A phenylalanine lies on a strand of integration host factor subunit alpha from Muribaculaceae, amid a broad hydrophobic surface bordered by arginines. That surface is the target for an 87-residue helical minibinder. All structures and outcomes here are computed, and none has been measured.

Target sequence: MDYKQFRKRLCERLGRNSADIDALVEGLSIVLRQSCAELDSVAVPAFGTFAPRKHAEAIVDDLSTGKKMLVPPEISIEFRPGAMLLKRLRQ

Starting binder: NFFEDFDDEELEEFAERIKEQIKENNSDLVKKVGKHVKKKNGDGISEEEAEEQLIEILLLMYEGFMDNFDAMMDFMKKLINDFDDDD

Computed backbone of the complex, before any changes:
């Protein structure tokens, strides 16, 4: 399922136009990114947790040049499904 | 799936419980998103209405996970890392 398919489902289920849905989803994404940039996690009951994931500095081979390159430390966002969701999927 | 085991009354009651828990435990998230939406859409939607709609969207995302976990995980990755209102 891509975003456009999901947005269509949201518009139908919520009775809202796509601009309103886009603004809501964009706002969610922005707030989650801001929290994780501050190294805070966002836990949503029954749904799961959006948490920052730190990636250590690394030296990797650059396949295009054959040289080693330094990848600086970075933070990405990870979603961890909640225990209730995982429990249902394991049945 | 989780929702397949519930009749309509049970699904309604479960959804209301989740909405209340989100309001209690994520009020800061919900308020920040509501302010963003109000700022972007102006008078089209109230901040309180945007908050309620965000909660409904989270419930529908939950339903999406129950339908196809891997597809919804891929969607969530795109949502938080490179969301854009499609070119």
């Amino acid at each position: 399922m891509d975003y456009k398919q999901f947005r269509k489902r949201l518009c139908e289920r919520l009775g809202r136009n796509s601009a309103d849905i886009d603004a809501l989803v964009e706002g969610l994404s922005i707030v989650l990114r801001q929290s994780c940039a501050e190294l805070d996690s966002v836990a949503v009951p029954a749904f799961g947790t959006f948490a920052p994931r730190k990636h250590a500095e690394a030296i990797v081979d650059d396949l295009s040049t054959g040289k080693k390159m330094l990848v600086p430390p970075e933070i990405s966002i990870e979603f961890r499904p909640g225990a209730m969701l995982l429990k249902r999927l394991r049945q | 799936n989780f929702f397949e085991d519930f009749d309509d009354e049970e699904l309604e009651e479960f959804a209301e419980r989740i909405k209340e828990q989100i309001k209690e435990n994520n009020s800061d998230l919900v308020k920040k998103v509501g302010k963003h939406v109000k700022k972007k859409n102006g008078d089209g939607i109230s901040e309180e209405e945007a908050e309620e709609q965000l909660i409904e969207i989270l419930l529908l995302m939950y339903e999406g996970f129950m339908d196809n976990f891997d597809a919804m995980m891929d969607f969530m990755k795109k949502l938080i890392n490179d969301f854009d209102d499609d070119d």

The phenylalanine is the target's F47, and the binder's helix 3 lies against it. Helix 1 reaches target P45 and M84, helix 2 follows the target helix around L24 and L28, and helix 4 covers target F6, F50 and F79. Each candidate adds substitutions to the best binder so far, the parent sequence, and is compared with it.

With D5E/Q21A, the predicted affinity of the binder for the target rises. In helix 1, alanine keeps the contact that glutamine made with target P45, while the loop residue at position 5 loses its faint touch on target R88. Nearby, binder I18 gains target F47. A small, helix-favoring side chain may let helix 1 settle better, though neither substitution is tested alone. This candidate becomes the parent sequence.

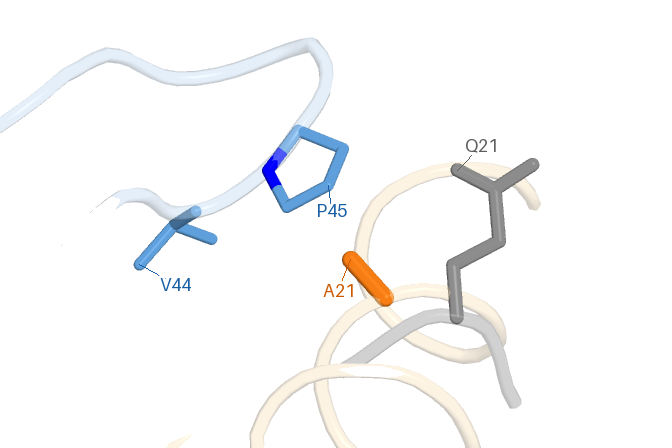
Q21A beside target V44 and P45, with the old side chain in gray, the new one in orange and the target's residues in blue. Each close-up shows one of several predicted models, with close polar atoms joined by dashes; the text follows the consensus of the predictions, so the two can differ.

For F14S/F69A, the prediction is that binding holds about steady. Serine in helix 1 gives up target A46 and F47 but keeps M84, and alanine in helix 4 gives up target P81 but keeps L89. Both rings seem dispensable, perhaps helped by binder Y62 picking up target F47. The parent sequence is retained.

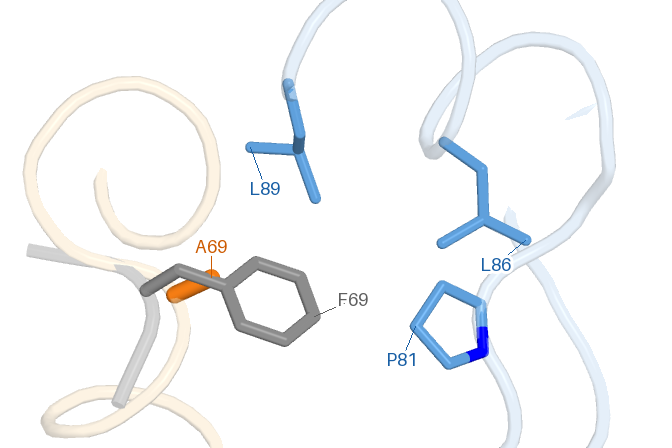
F69A with target P81, L86 and L89.

The F14D/M66L variant is predicted to engage the target more strongly than the parent sequence does. Aspartate at position 14 also leaves target A46 and F47 and keeps M84, but it adds a salt bridge with target R88. In helix 3, L66 touches target L85 as well as the R88 that methionine reached. An acid beside an arginine and a leucine beside a leucine are both plausible sources of the gain. Both substitutions are carried forward.

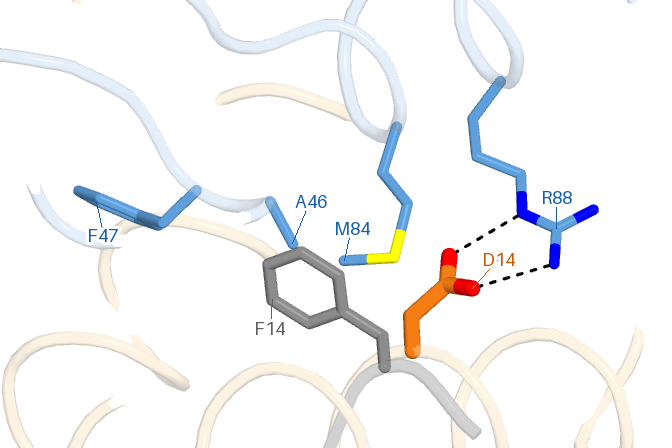
F14D with target A46, F47, M84 and R88.

The M76I/D85P variant's modelled grip on the target is tighter than before. Isoleucine in helix 4 only grazes target F50 and F79, which methionine rested against, so its contacts do not explain the result. In the binder's tail, proline meets target D22, where aspartate had no lasting partner. Removing a negative charge near that acid, or stiffening the tail, may help. This is the new parent sequence.

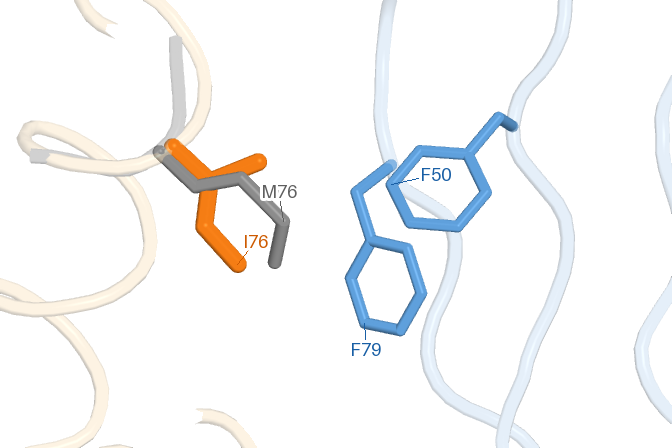
M76I with target F50 and F79.

When E10D/K38M/F75A/I80V is applied, contact with the target is expected to weaken. Binder D10 preserves the salt bridge with target R88, and position 38 loses only a marginal touch on target A23. The larger changes are in helix 4: alanine abandons target D2, Y3 and F6, and valine loses target F50 while adding contact with R33. Lost hydrophobic cover is a likely cause, and the candidate is dropped.

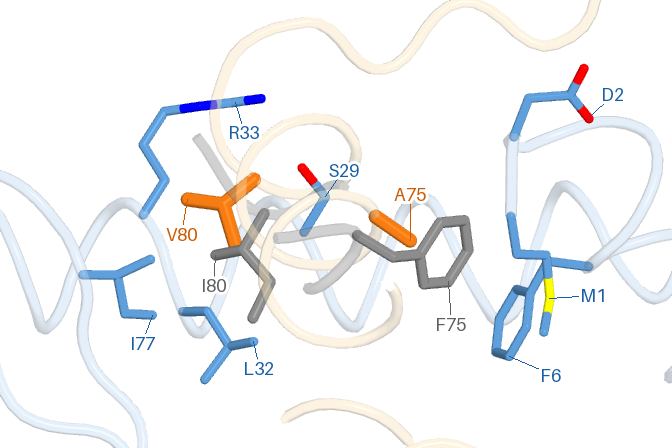
I80V and F75A with target M1, D2, F6, S29, L32, R33 and I77.

With N41K/E56Q, predicted affinity stays roughly where it was. Lysine in helix 2 forms a salt bridge with target D20 and touches A23, where asparagine had no steady contact. Glutamine in helix 3 keeps target L14 but loses the salt bridge with R13. The two charge pairs may cancel, or neither may be worth much. The parent sequence stays.

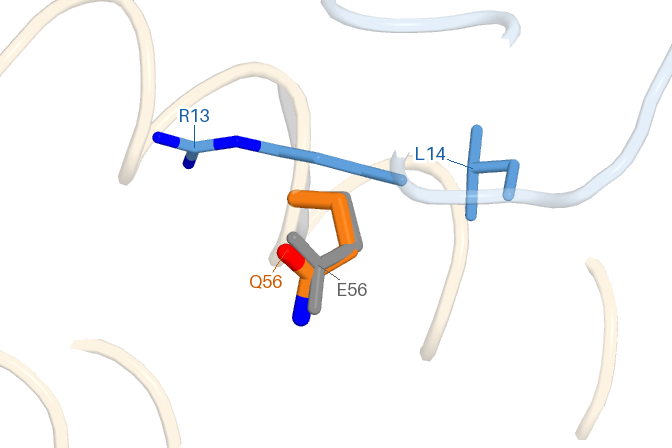
E56Q with target R13 and L14.

The predicted result of N26M/E63Y is that binding deteriorates. Binder N26, in the loop after helix 1, hydrogen-bonds to the backbone of target A43, whereas methionine merely leans on A43 and V44. In helix 3, tyrosine loses glutamate's salt bridge with target R13 and finds no replacement, and binder L60 slips off that arginine too. Either polar loss could matter, and neither substitution is kept.

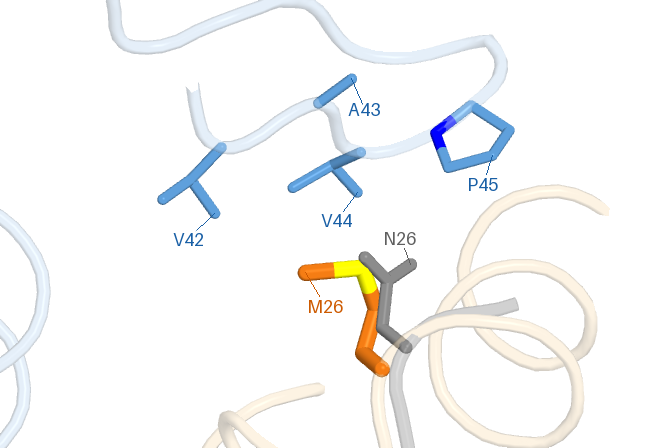
N26M with target V42, A43, V44 and P45.

The R17N/I76L variant should engage the target about as strongly as the parent sequence does, by prediction. Asparagine in helix 1 touches target M84 as arginine did. Leucine at position 76 restores fuller contact with target F50 and F79, yet brings no evident benefit, suggesting that close packing here is not limiting. The parent sequence is unchanged.

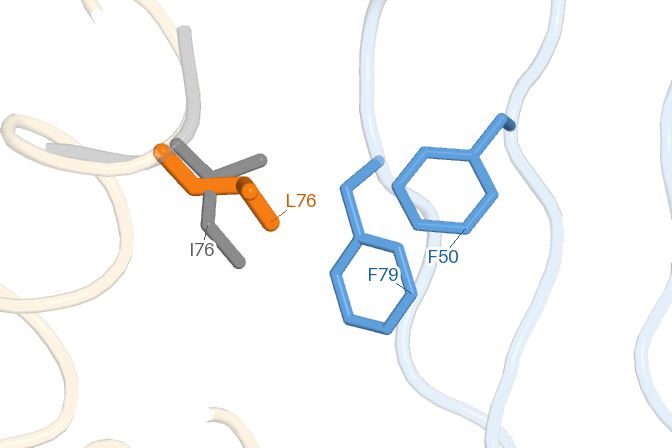
I76L with target F50 and F79.

The E10P/L29A variant's computed grip is far looser than before. Proline loses all contact with target R88, including the salt bridge, and its missing backbone NH can disturb helix 1. Alanine in helix 2 still touches target V42, but with much less bulk. Binder A21 also leaves target P45, and Y62 leaves target M84, which hints at a wider shift. The pair is discarded.

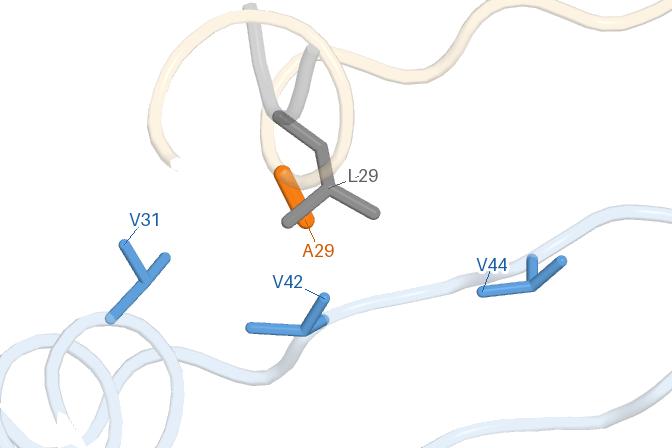
L29A with target V31, V42 and V44.

When D14I/E56W/I76W/D87Y is applied, the modelled interaction weakens sharply. Isoleucine keeps target M84 but cannot form the salt bridge with R88. W56 lies against target R13 and L14, while R13 loses its links to binder E56, L60 and E63. W76 contacts target F50, and the terminal Y87 reaches target Y3. The added bulk apparently fails to repay the lost charge pairing, and may crowd the interface. None of these substitutions is kept.

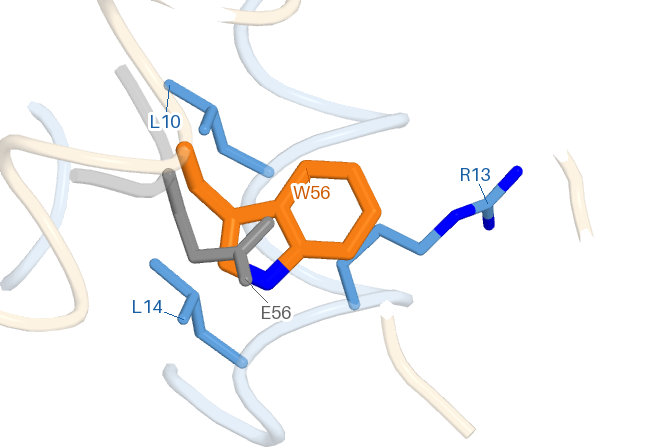
E56W with target L10, R13 and L14.

With E13L/E56D, predicted affinity falls. Leucine in helix 1 gives up a glancing contact with target R88, and the shorter aspartate keeps target L14 but no longer pairs with R13. That bridge also vanished with E56Q at no net cost, so it is an incomplete explanation. Aspartate's poorer fit in helices, or the removal of an acid near target R88, may contribute. The parent sequence stands.

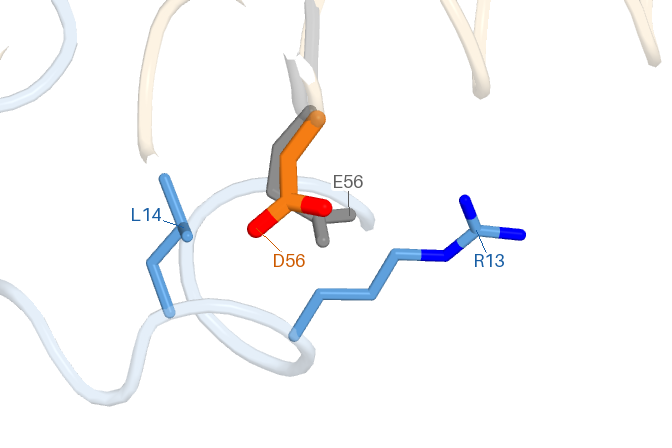
E56D with target R13 and L14.

For E49L/M72K, binding is predicted to hold about steady. Leucine in helix 3 replaces a salt bridge to target R16 with nonpolar contact along the same side chain. Lysine in helix 4 only brushes target M1 and F6, where methionine sat against M1. These border positions seem tolerant, but the candidate is not adopted.

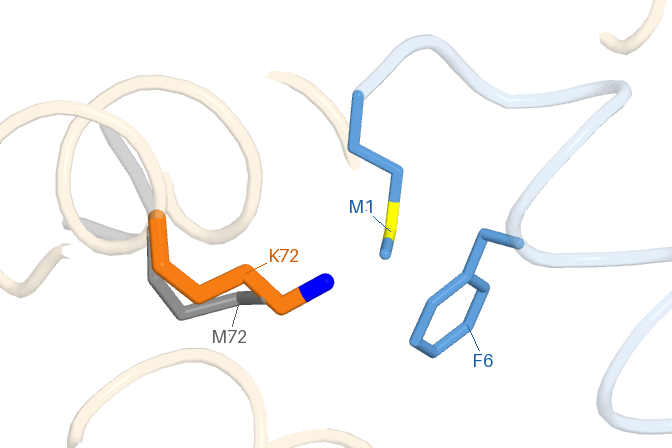
M72K with target M1 and F6.

The N26K/H36D variant is predicted to engage the target less strongly than the parent sequence does. Lysine loses the hydrogen bond to target A43 and the contact with V44. In helix 2, histidine lay across target G27, I30 and V31 and hydrogen-bonded to Q34, while aspartate only skims G27 and I30. A short, charged group probably suits that nonpolar patch poorly, although this is also another setback involving replacement of binder N26. The candidate is set aside.

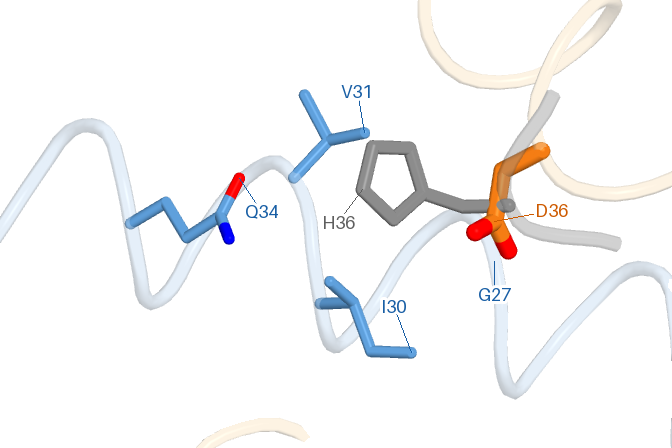
H36D with target G27, I30, V31 and Q34.

The D14E/H36W/F65L/F75L variant's modelled grip is looser than before. Despite keeping the charge, E14 loses target M84 and the salt bridge with R88, and binder R17 and I18 also come off M84. W36 spreads over target A23, E26, G27 and I30 but lacks the bond to Q34. Both leucines keep the partners of the rings they replace: target F79 and L85 for position 65, and D2, Y3 and F6 for position 75. Loosening of helix 1 is a plausible cause, though the smaller side chains may share the blame. The parent sequence is kept.

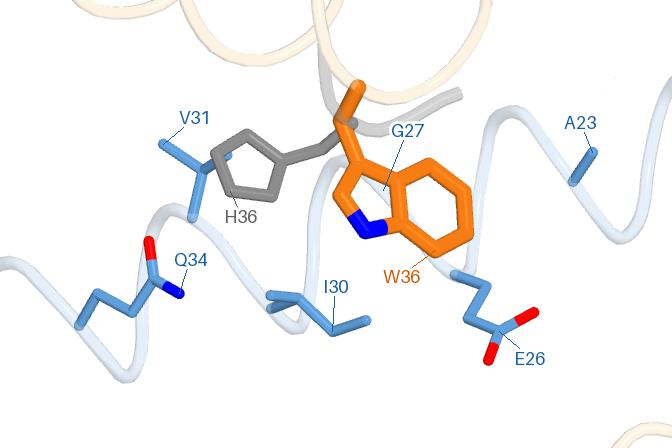
H36W with target A23, E26, G27, I30, V31 and Q34.

When Q53I/L58F is applied, predicted binding persists essentially unchanged. Both positions are in helix 3. Isoleucine adds target R16 to glutamine's contacts with L14 and L24, and phenylalanine adds target L28 and F50 to leucine's V44 and F47. Binder I57, however, loses target L24 and L28, so the packing may be redistributed more than improved. The candidate is not taken forward.

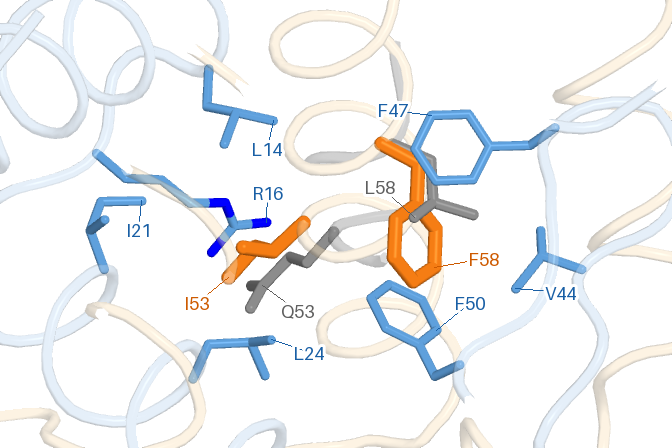
Q53I and L58F with target L14, R16, I21, L24, V44, F47 and F50.

With H36W/Q53I/M61F/D67E, predicted affinity rises. W36 covers target G27 and I30, and I53 again spans target L14, R16 and L24. In helix 3, F61 keeps target F6 and trades F47 for L28 and F50, while position 67 has no steady partner before or after. A ring among these hydrophobic residues is an attractive explanation, but W36 and I53 may contribute in this new combination. The gain comes even though binder N26 loses its hydrogen bond and E56 its salt bridge, so neither appears essential. All four substitutions enter the parent sequence.

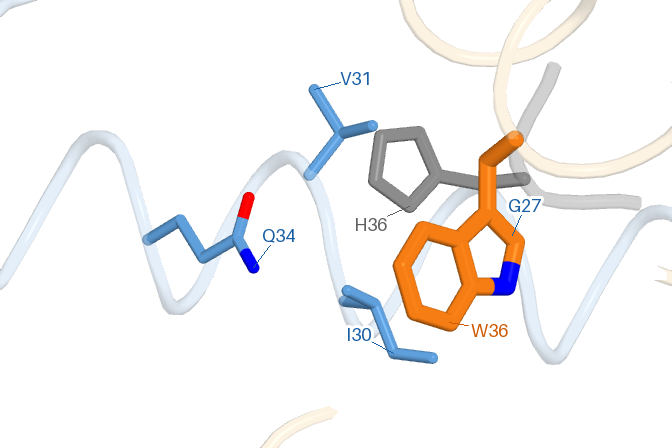
H36W with target G27, I30, V31 and Q34.

The prediction for L58F/F65L is that binding holds about steady. F58 extends from target F47 to L28, V44 and F50, and L65 adds target F47 to F79 and L85. Binder N26 regains its hydrogen bond, but binder L29 and V33 lose target V42 and L28, respectively. Once again, a ring at position 58 seems to rearrange contacts without net benefit, and the parent sequence stays.

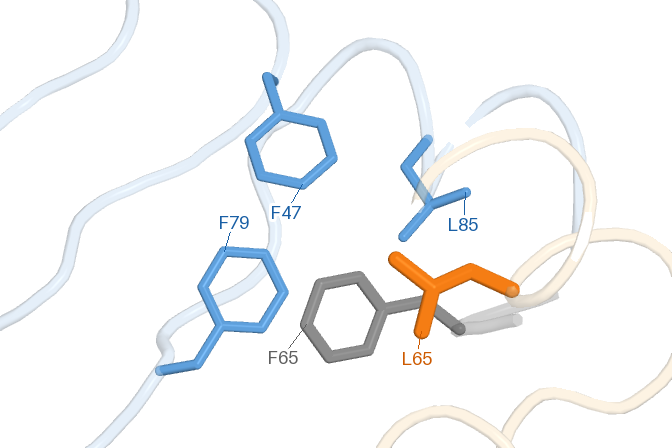
F65L with target F47, F79 and L85.

The best design overall is therefore the H36W/Q53I/M61F/D67E candidate, which also inherits D5E/Q21A, F14D/M66L and M76I/D85P. It is predicted to bind far better than the starting binder, with a confidently modelled interface.

Final binder: NFFEEFDDEELEEDAERIKEAIKENNSDLVKKVGKWVKKKNGDGISEEEAEEILIEILLLFYEGFLENFDAMMDFIKKLINDFDPDD

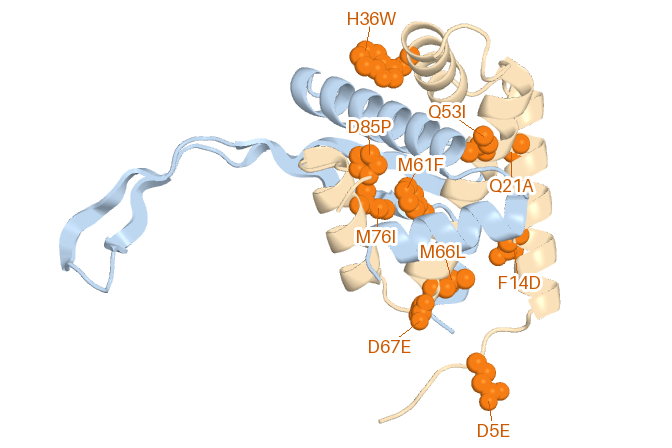
The whole final complex, with the target in pale blue, the binder in pale orange and the side chains that differ from the start as orange spheres.

The predictions favor a broad hydrophobic face on this target. Binder I53, I57, L60 and F61 cover the region of target F6, L10, L14, L24 and L28, while binder I18, L58 and Y62 surround target F47. Binder F65 and L66 meet target L85, and F75 and I80 extend the cover to target Y3 and L32. Small alanine suits binder position 21 beside target P45, a ring suits position 36 over target G27 and I30, and proline suits position 85 near target D22.

At the border, the predictions favor acids at binder positions 10 and 14 facing target R88, specifically aspartate at 14, and glutamate at 63 facing target R13. The charge pairs at positions 49 and 56 look more negotiable, and asparagine fares best among the residues tried at 26. Because the substitutions come in groups, each preference is an inference. The predictions argue against proline in helix 1, alanine at 29 or 75, aspartate at 36 or 56, and bulky replacements that sacrifice the pairing with target R88 and R13.